Substitutions in a nanobody designed against an Lrp/AsnC ligand binding domain

The target was an Lrp/AsnC ligand binding domain-containing protein from a Candidatus Bathyarchaeota archaeon.

Target sequence: MIFIVFADIEAAREKEAYLSVAEISKLPNVKGVYLTFGGHDFVVIHEAPDLASAVQTAVKIRNIPGVTDTETIICMDIHEVFGS

Starting nanobody, numbered sequentially along the chain: QVQLVESGGGLVQPGGSLRLSCAASGSTSSGYLRGWYRQAPGKQRELVAHIISSGTTLYADSVKGRFTISRDNAKNTVYLQMNSLKPEDTAVYYCNENDFSLSSNGDRFRLGSNSWGQGTQVTVSS

Structure prediction before any mutation:
């Protein structure tokens, strides 16, 4: 299953948080990490077998020093909608 | 604001058991994720186990089958039962809580405010 984590960073701690974000990009279940323009500061796209595992990954992101909030969107692959 | 207090750490022989407690006080949201992390000297803090306010649990692979996380709703306390302890389980164990909410249609979840306890030492040595 694919999950998209939107994260907010406290402005005073951006440099510290970005170092930890680079480490998140190296996790084997992480498909991408992107800095964003708009309502959030970065996004992580990751894969997990179930919701419980996705929460574990989201907690790792939430607990990065300087991260103040996360919201995770549970995704359905469009192939699964039309390919089944 | 939630305050978390850990207890139950100590010295135990390999193969022994310990039970950690994490009591929460102060304002608690209706949805939360509470868990245990541990940090050994010279290592990064790592996840041990989580429990969501609904009762769903998750374990790190290194502790599956040996550790059990549980909750007592009446006492607002989360426990970690640690069995078959090994020297590599030696660490400071921290309780953590995040506000947790799942959307009504189940398509998203949020982790808001977090809180950490001060830690309790667990030492597994002969």
């Amino acid at each position: 299953m694919i999950f998209i984590v939107f994260a907010d960073i406290e402005a005073a701690r951006e440099k510290e948080a970005y170092l930890s974000v680079a480490e998140i990009s190296k996790l084997p279940n992480v498909k991408g990490v992107y800095l964003t323009f708009g309502g959030h500061d970065f996004v992580v796209i990751h894969e997990a077998p179930d919701l419980a595992s996705a929460v574990q990954t989201a907690v790792k992101i939430r607990n990065i020093p300087g991260v103040t909030d996360t919201e995770t969107i549970i995704c359905m692959d469009i192939h699964e909608v039309f390919g089944s | 604001q939630v305050q978390l207090v850990e207890s139950g750490g100590g010295l135990v022989q390999p193969g022994g058991s310990l039970r950690l407690s994490c009591a929460a006080s102060g304002s608690t949201s209706s949805g939360y994720l509470r868990g245990w992390y541990r940090q050994a000297p010279g290592k990064q803090r790592e996840l041990v186990a989580h429990i969501i306010s609904s009762g769903t649990t998750l374990y790190a692979d290194s502790v599956k089958g040996r550790f059990t996380i549980s909750r007592d709703n009446a006492k607002n306390t989360v426990y970690l039962q640690m069995n078959s302890l090994k020297p590599e389980d030696t660490a400071v164990y921290y309780c953590n809580e995040n506000d947790f909410s799942l959307s009504s249609n189940g398509d998203r979840f949020r982790l808001g405010s977090n809180s950490w306890g001060q830690g309790t030492q667990v030492t597994v040595s002969s």

All structures and binding effects described here were computed, and none was measured experimentally.

The first mutant combined N98Y and N114S in the binder's CDR3, and predicted binding was essentially unaffected. Tyr98 lay against target Arg62 and took over the hydrogen bond to target Asn63 from Asn114, while Ser114 only grazed Arg62. Moving the bond, with some packing lost elsewhere, apparently brought no net gain. The starting design remained the running best.

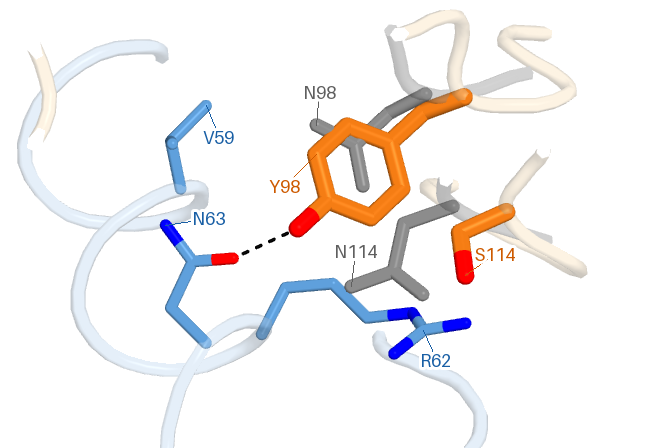
N98Y and N114S near target Val59, Arg62 and Asn63, with old side chains gray, new ones orange and target residues blue. The close-ups each come from a single predicted structure, whose polar contacts are dashed; the text counts only contacts that most of the models share.

In the modelled complex, the L111M/G112E mutant bound about as favorably as the running best and was not kept. Met111 retained leucine's contacts with target Ala58, Val59 and Arg62 and also reached Val55. This extra packing may have offset the loss of backbone hydrogen bonds from Leu111 to target Thr70 and from Gly112 to target Arg62.

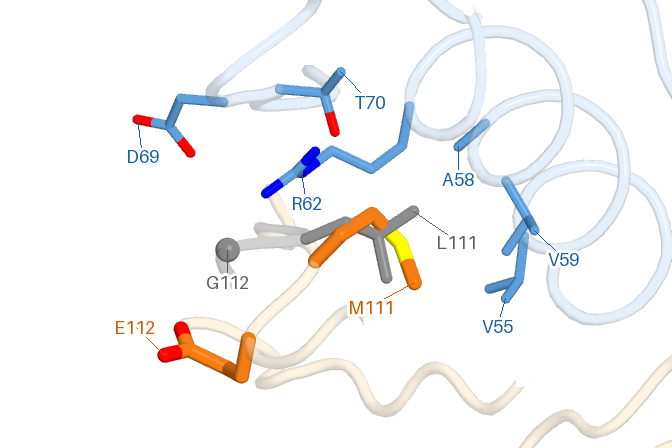
L111M and G112E with target Val55, Ala58, Val59, Arg62 and Thr70.

After I52R and L58D in CDR2 and S113R and N114Q in CDR3, predicted binding was better than that of the running best. Binder Leu58 had simply rested on target Gln56, whereas Asp58 also hydrogen-bonded to it and touched target Ala52. The longer Gln114 kept the bond to target Asn63 and added packing against Arg62. Both new arginines made only marginal contact, so Asp58 and Gln114 were the likelier contributors, although neither was isolated. All four substitutions were carried forward.

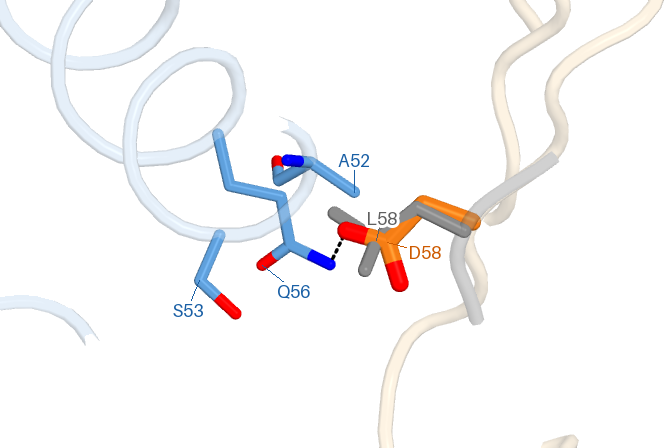
L58D with target Ala52, Ser53 and Gln56.

For the L33F/L111V mutant, predicted binding deteriorated sharply, and the binder could not be placed reliably. Leu33 in CDR1 had only brushed the target, while Leu111 had both packed against its helix and bonded to its strand. Valine may have been too short there, though the bulkier Phe33 could also have interfered.

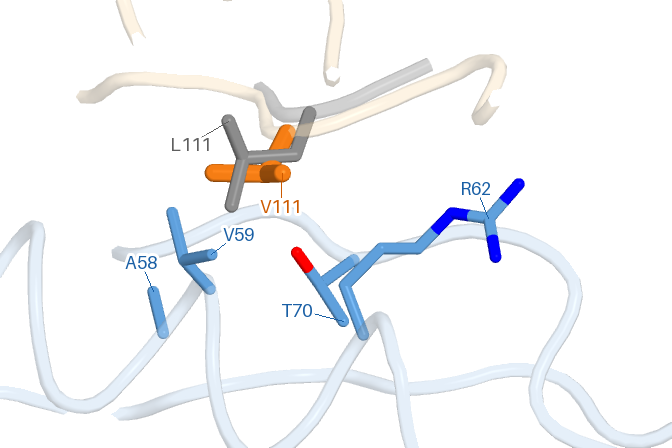
L111V with target Ala58, Val59, Arg62 and Thr70.

Versus the running best, L111F alone was predicted to give a far weaker binder, with no dependable binding geometry. Since flexible methionine had been tolerated, the space beside target Ala58, Val59 and Arg62 seemed to suit a nonpolar chain but not a rigid aromatic ring.

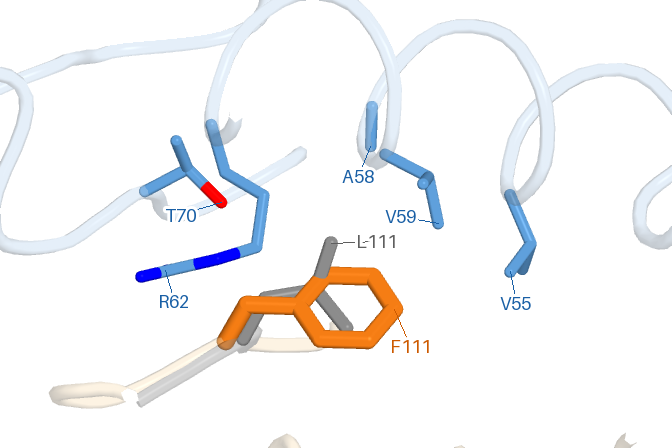
L111F with target Val55, Ala58, Val59 and Arg62.

Together, G106D, R108Y, L111P and G112V greatly reduced predicted affinity and left the complex undefined. Proline lacks the amide hydrogen used in strand pairing and may have disrupted the backbone bond to target Thr70. Replacing two glycines could also have strained the loop, and Arg108 had previously leaned on target Ile73.

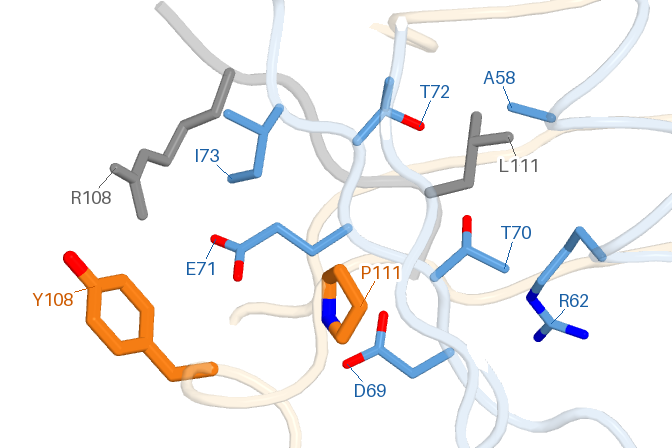
L111P and R108Y overlaid on the earlier pose, near target Arg62, Thr70, Glu71 and Ile73.

The predicted result of D58Q with L111A was much poorer binding. No credible complex emerged. Alanine probably left empty the space Leu111 had filled against the target helix, while lengthening binder Asp58 may have disturbed its hydrogen bond to target Gln56.

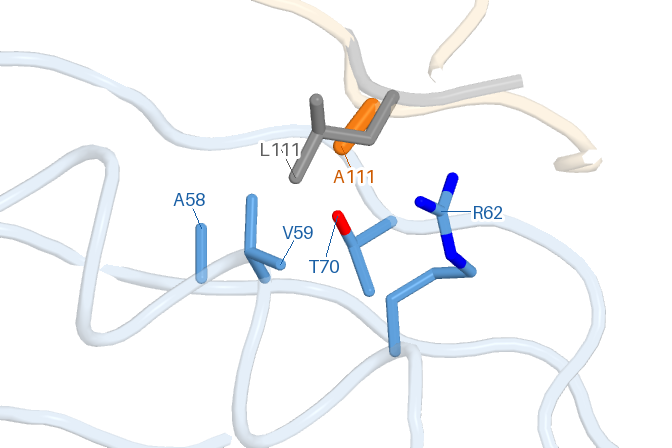
L111A with target Ala58, Val59, Arg62 and Thr70.

In the calculations, the F100L mutant bound far less favorably than the running best and had no settled orientation. Phe100 in CDR3 had rested against target Val55. Leucine is also hydrophobic, so the ring's size or shape seemed to matter, although this modest contact did not explain so large a loss.

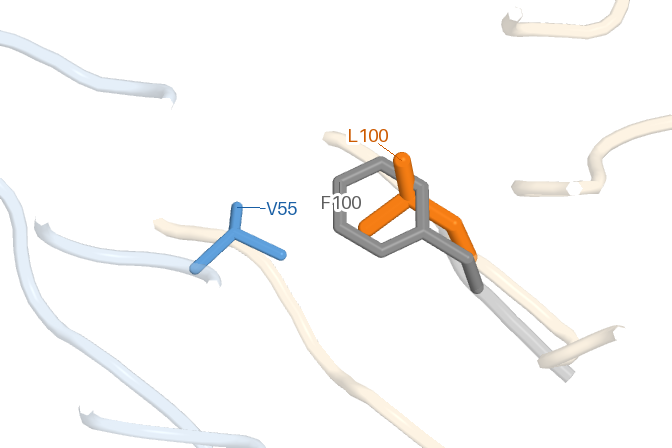
F100L beside target Val55.

After D58Q, F100M, G106V and F109R, computed binding was far worse than that of the running best, with the binder's position uncertain. Phe109 had nestled among target Leu51, Ala54, Val55, Ala58 and Thr72, a largely nonpolar site ill suited to a charge. The simultaneous loss of Phe100 and the other changes prevented assigning a single cause.

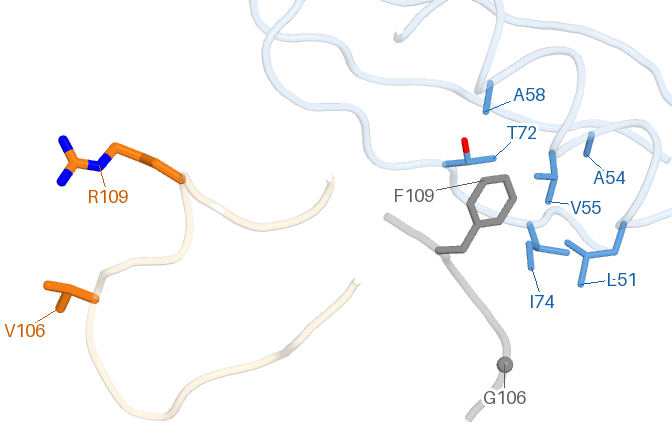
F109R and G106V overlaid on the earlier pose, near target Leu51, Val55, Thr72 and Ile74.

For the D58Y/N98T/F100W/R110F mutant, binding was expected to deteriorate greatly, and no reliable contacts could be read. Binder Asp58 had bonded to target Gln56, Phe100 had touched Val55, and Arg110 had lain along Glu71. Aromatic rings probably suited the two polar sites poorly, and tryptophan may have been too large at position 100.

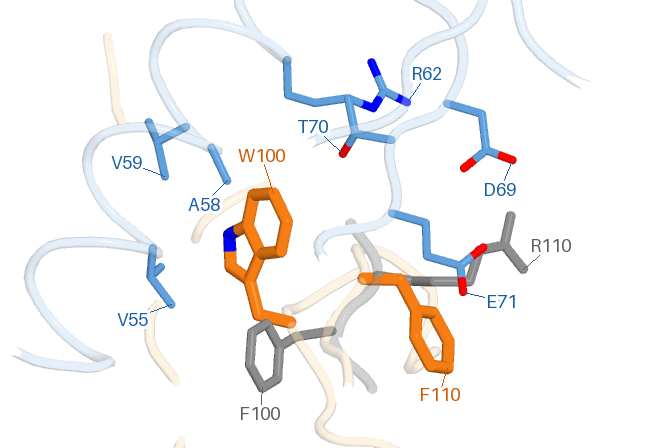
F100W and R110F with target Val55, Val59, Asp69 and Glu71.

Versus the running best, the D107V/R108I/L111V/Q114D mutant was a much weaker binder in the predictions, lacking a trustworthy placement. It again shortened Leu111, and it removed the positive charge of Arg108 near target Glu71 and the glutamine that bonded to target Asn63. Any of these could have contributed.

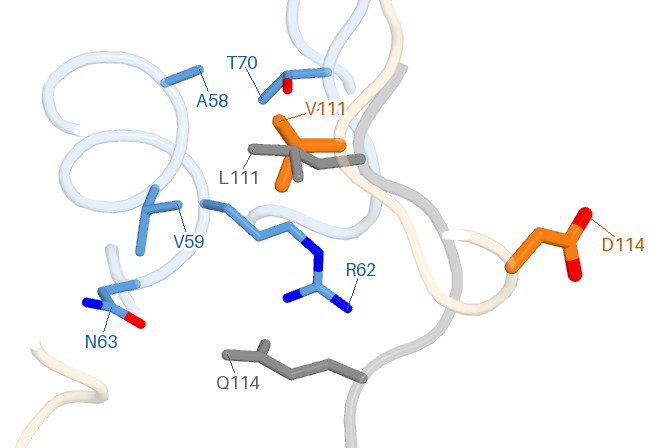
L111V and Q114D with target Ala58, Val59, Arg62 and Asn63.

The combination of L102F, R108L, G112A and Q114S strongly lowered computed affinity, leaving the binding mode unresolved. Leu102 had made no lasting contact, but Arg108 had touched target Ile73, and both Gly112 and Gln114 had engaged target Arg62. Several small losses along CDR3 may have added up.

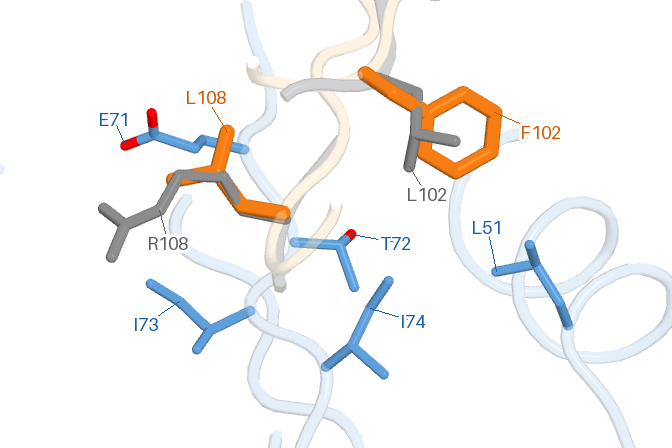
R108L and L102F with target Leu51, Glu71 and Ile73.

The predicted result of L102I with D107N was improved binding. Ile102, like leucine, had no persistent contact, and Asn107 kept the backbone hydrogen bond to target Ile74, so their own contacts did not explain the gain. Nearby, Arg110 left target Glu71, and in the resulting design Arg108 and Arg110 formed salt bridges with target Glu71 and Asp69, respectively. Removing a negative charge near this acidic strand may have helped. Both substitutions joined the running best.

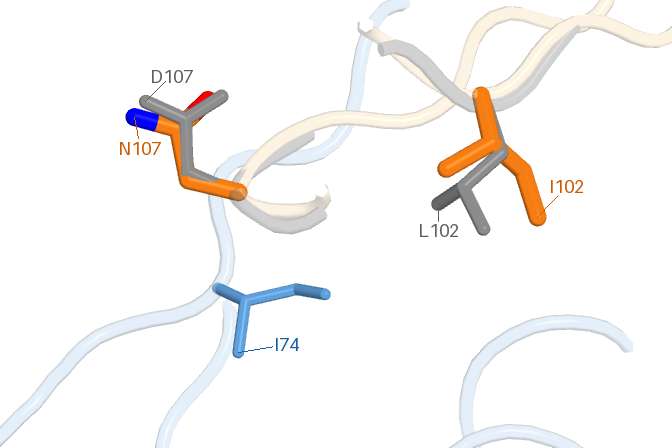
D107N and L102I with target Ile74.

When modelled, the L33A/R110Q mutant bound far less favorably than the running best and found no convincing position. Neutral glutamine could not replace the salt bridge from Arg110 to target Asp69. Leu33 had little target contact, but an effect of shrinking it could not be excluded.

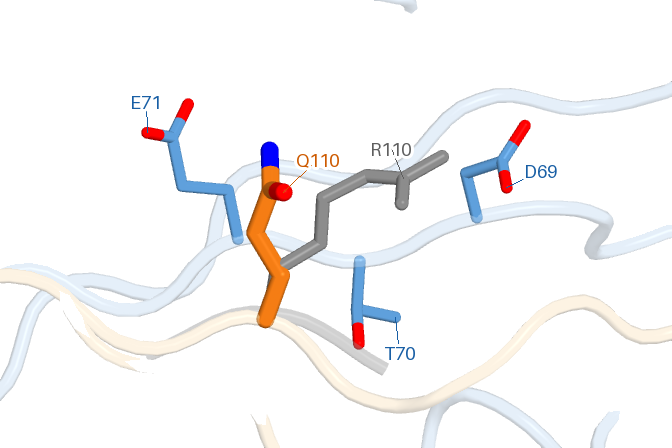
R110Q with target Asp69, Thr70 and Glu71.

After D58N and R108G, predicted binding was much worse than that of the running best. Binder Asn58 still hydrogen-bonded to target Gln56, whereas Gly108 lost arginine's salt bridge to target Glu71 and its packing against Ile73. Phe100 and Phe109 also lost contact with target Val55 and Ala54, respectively, suggesting that removing the arginine had loosened the loop.

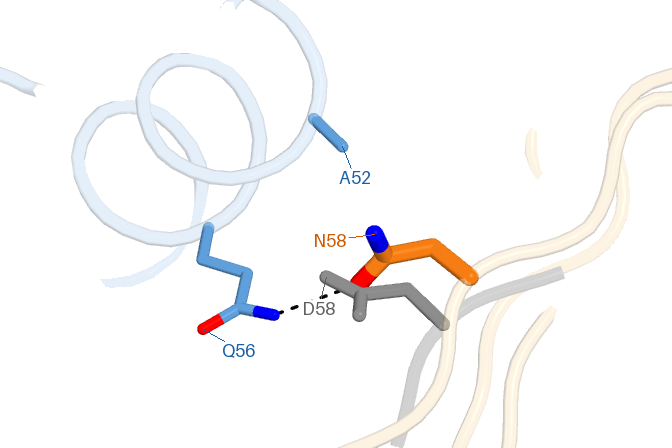
D58N with target Ala52 and Gln56.

For the L111K mutant, computed binding deteriorated severely, and no well-defined complex formed. Lysine resembles the tolerated methionine in flexibility, but its charge was probably unwelcome beside the target's nonpolar Ala58 and Val59 and positive Arg62.

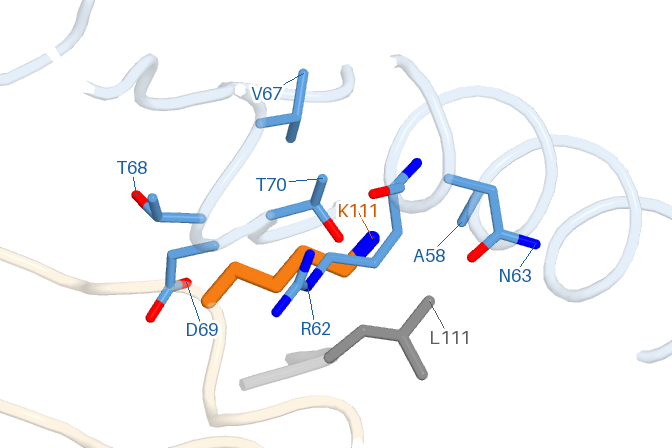
L111K overlaid on the earlier pose, near target Ala58, Arg62 and Thr70.

Versus the running best, the F109R mutant was predicted to be far weaker, with no reliable fit to the target. This isolated a substitution previously made in combination. Arginine presumably could not replace the ring in the hydrophobic groove between the target's helix and strand, where burying a charge would be costly.

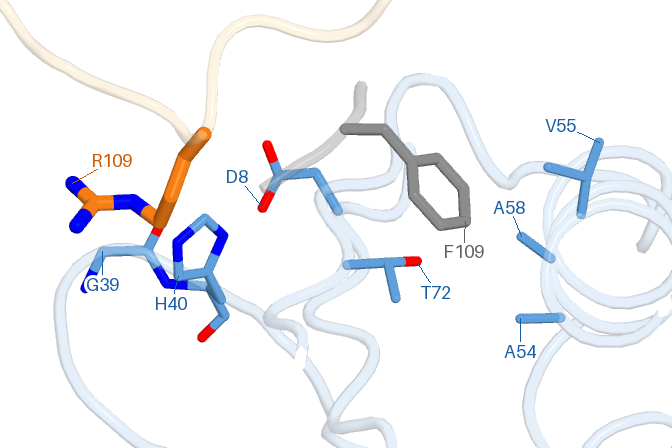
F109R overlaid on the earlier pose, near target Ala54, Val55, Ala58 and Thr72.

Pairing N107Y with R110N greatly reduced predicted affinity. Tyr107 preserved the backbone bond to target Ile74. Asn110 gave up the salt bridge to target Asp69 and bonded instead to the backbone of Thr70, which lost its bond to binder Leu111. New CDR1 contacts with the target helix apparently did not compensate.

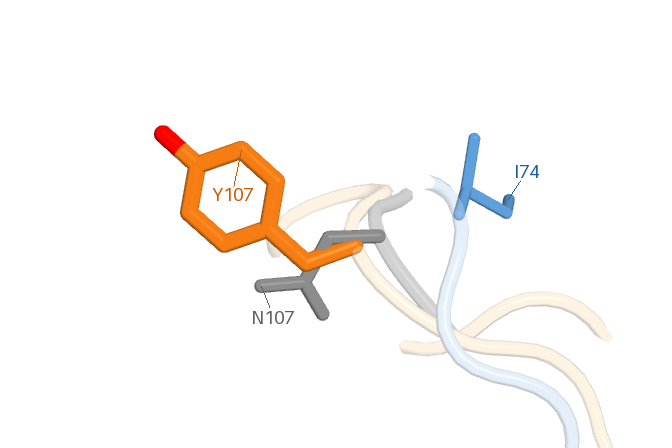
N107Y beside target Ile74.

The predicted result of Q114L was improved binding, and the substitution was kept. Leu114 lost the hydrogen bond to target Asn63 but stayed against Arg62. That bond was therefore dispensable in the model, and leucine may have better matched the aliphatic stem of the arginine.

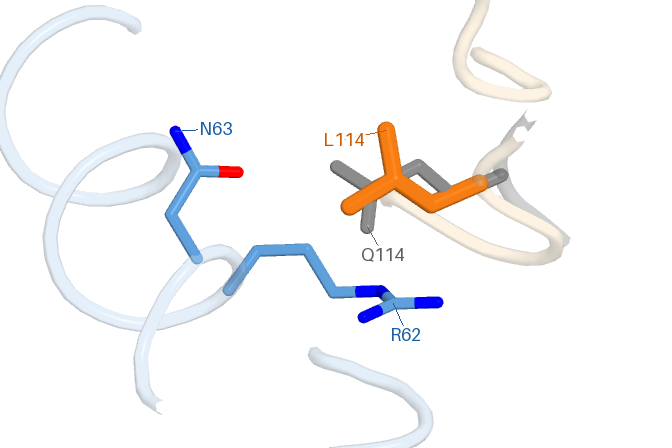
Q114L with target Arg62 and Asn63.

The best design overall carried I52R, L58D, L102I, D107N, S113R and N114L. It was predicted to bind far better than the starting nanobody, with moderate confidence in the modelled interface.

Final sequence: QVQLVESGGGLVQPGGSLRLSCAASGSTSSGYLRGWYRQAPGKQRELVAHIRSSGTTDYADSVKGRFTISRDNAKNTVYLQMNSLKPEDTAVYYCNENDFSISSNGNRFRLGRLSWGQGTQVTVSS

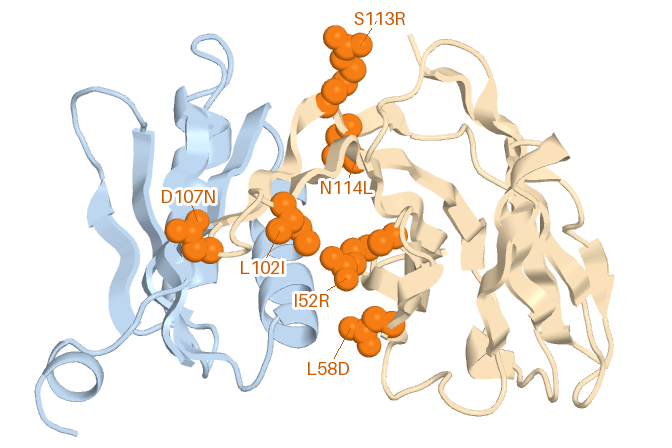
The final complex, with the target pale blue, the binder pale orange and side chains that differ from the start as orange spheres.

Overall, the predictions favored a CDR3 that paired with the target's strand, using the backbone at binder positions 107, 109 and 111 to bond to target Ile74, Thr72 and Thr70. Toward the target's helix, they favored phenylalanine at 100 and 109 and a leucine-sized nonpolar chain at 111. Arginines at 108 and 110 complemented target Glu71 and Asp69, while the Gly112 backbone and Leu114 engaged target Arg62. Outside CDR3, binder Asp58 hydrogen-bonded to target Gln56, and framework Tyr37 and Leu47 rested on target Val59 and Gln56. A small polar residue at 58 and neutral asparagine at 107 were favored, though only within combinations.

The predictions argued against a positive charge at 109 or 111, a short, aromatic or proline residue at 111, and replacing Phe100 or either salt-bridging arginine. The evidence was most direct for positions 100, 109 and 111, where single substitutions were enough to cause large predicted losses.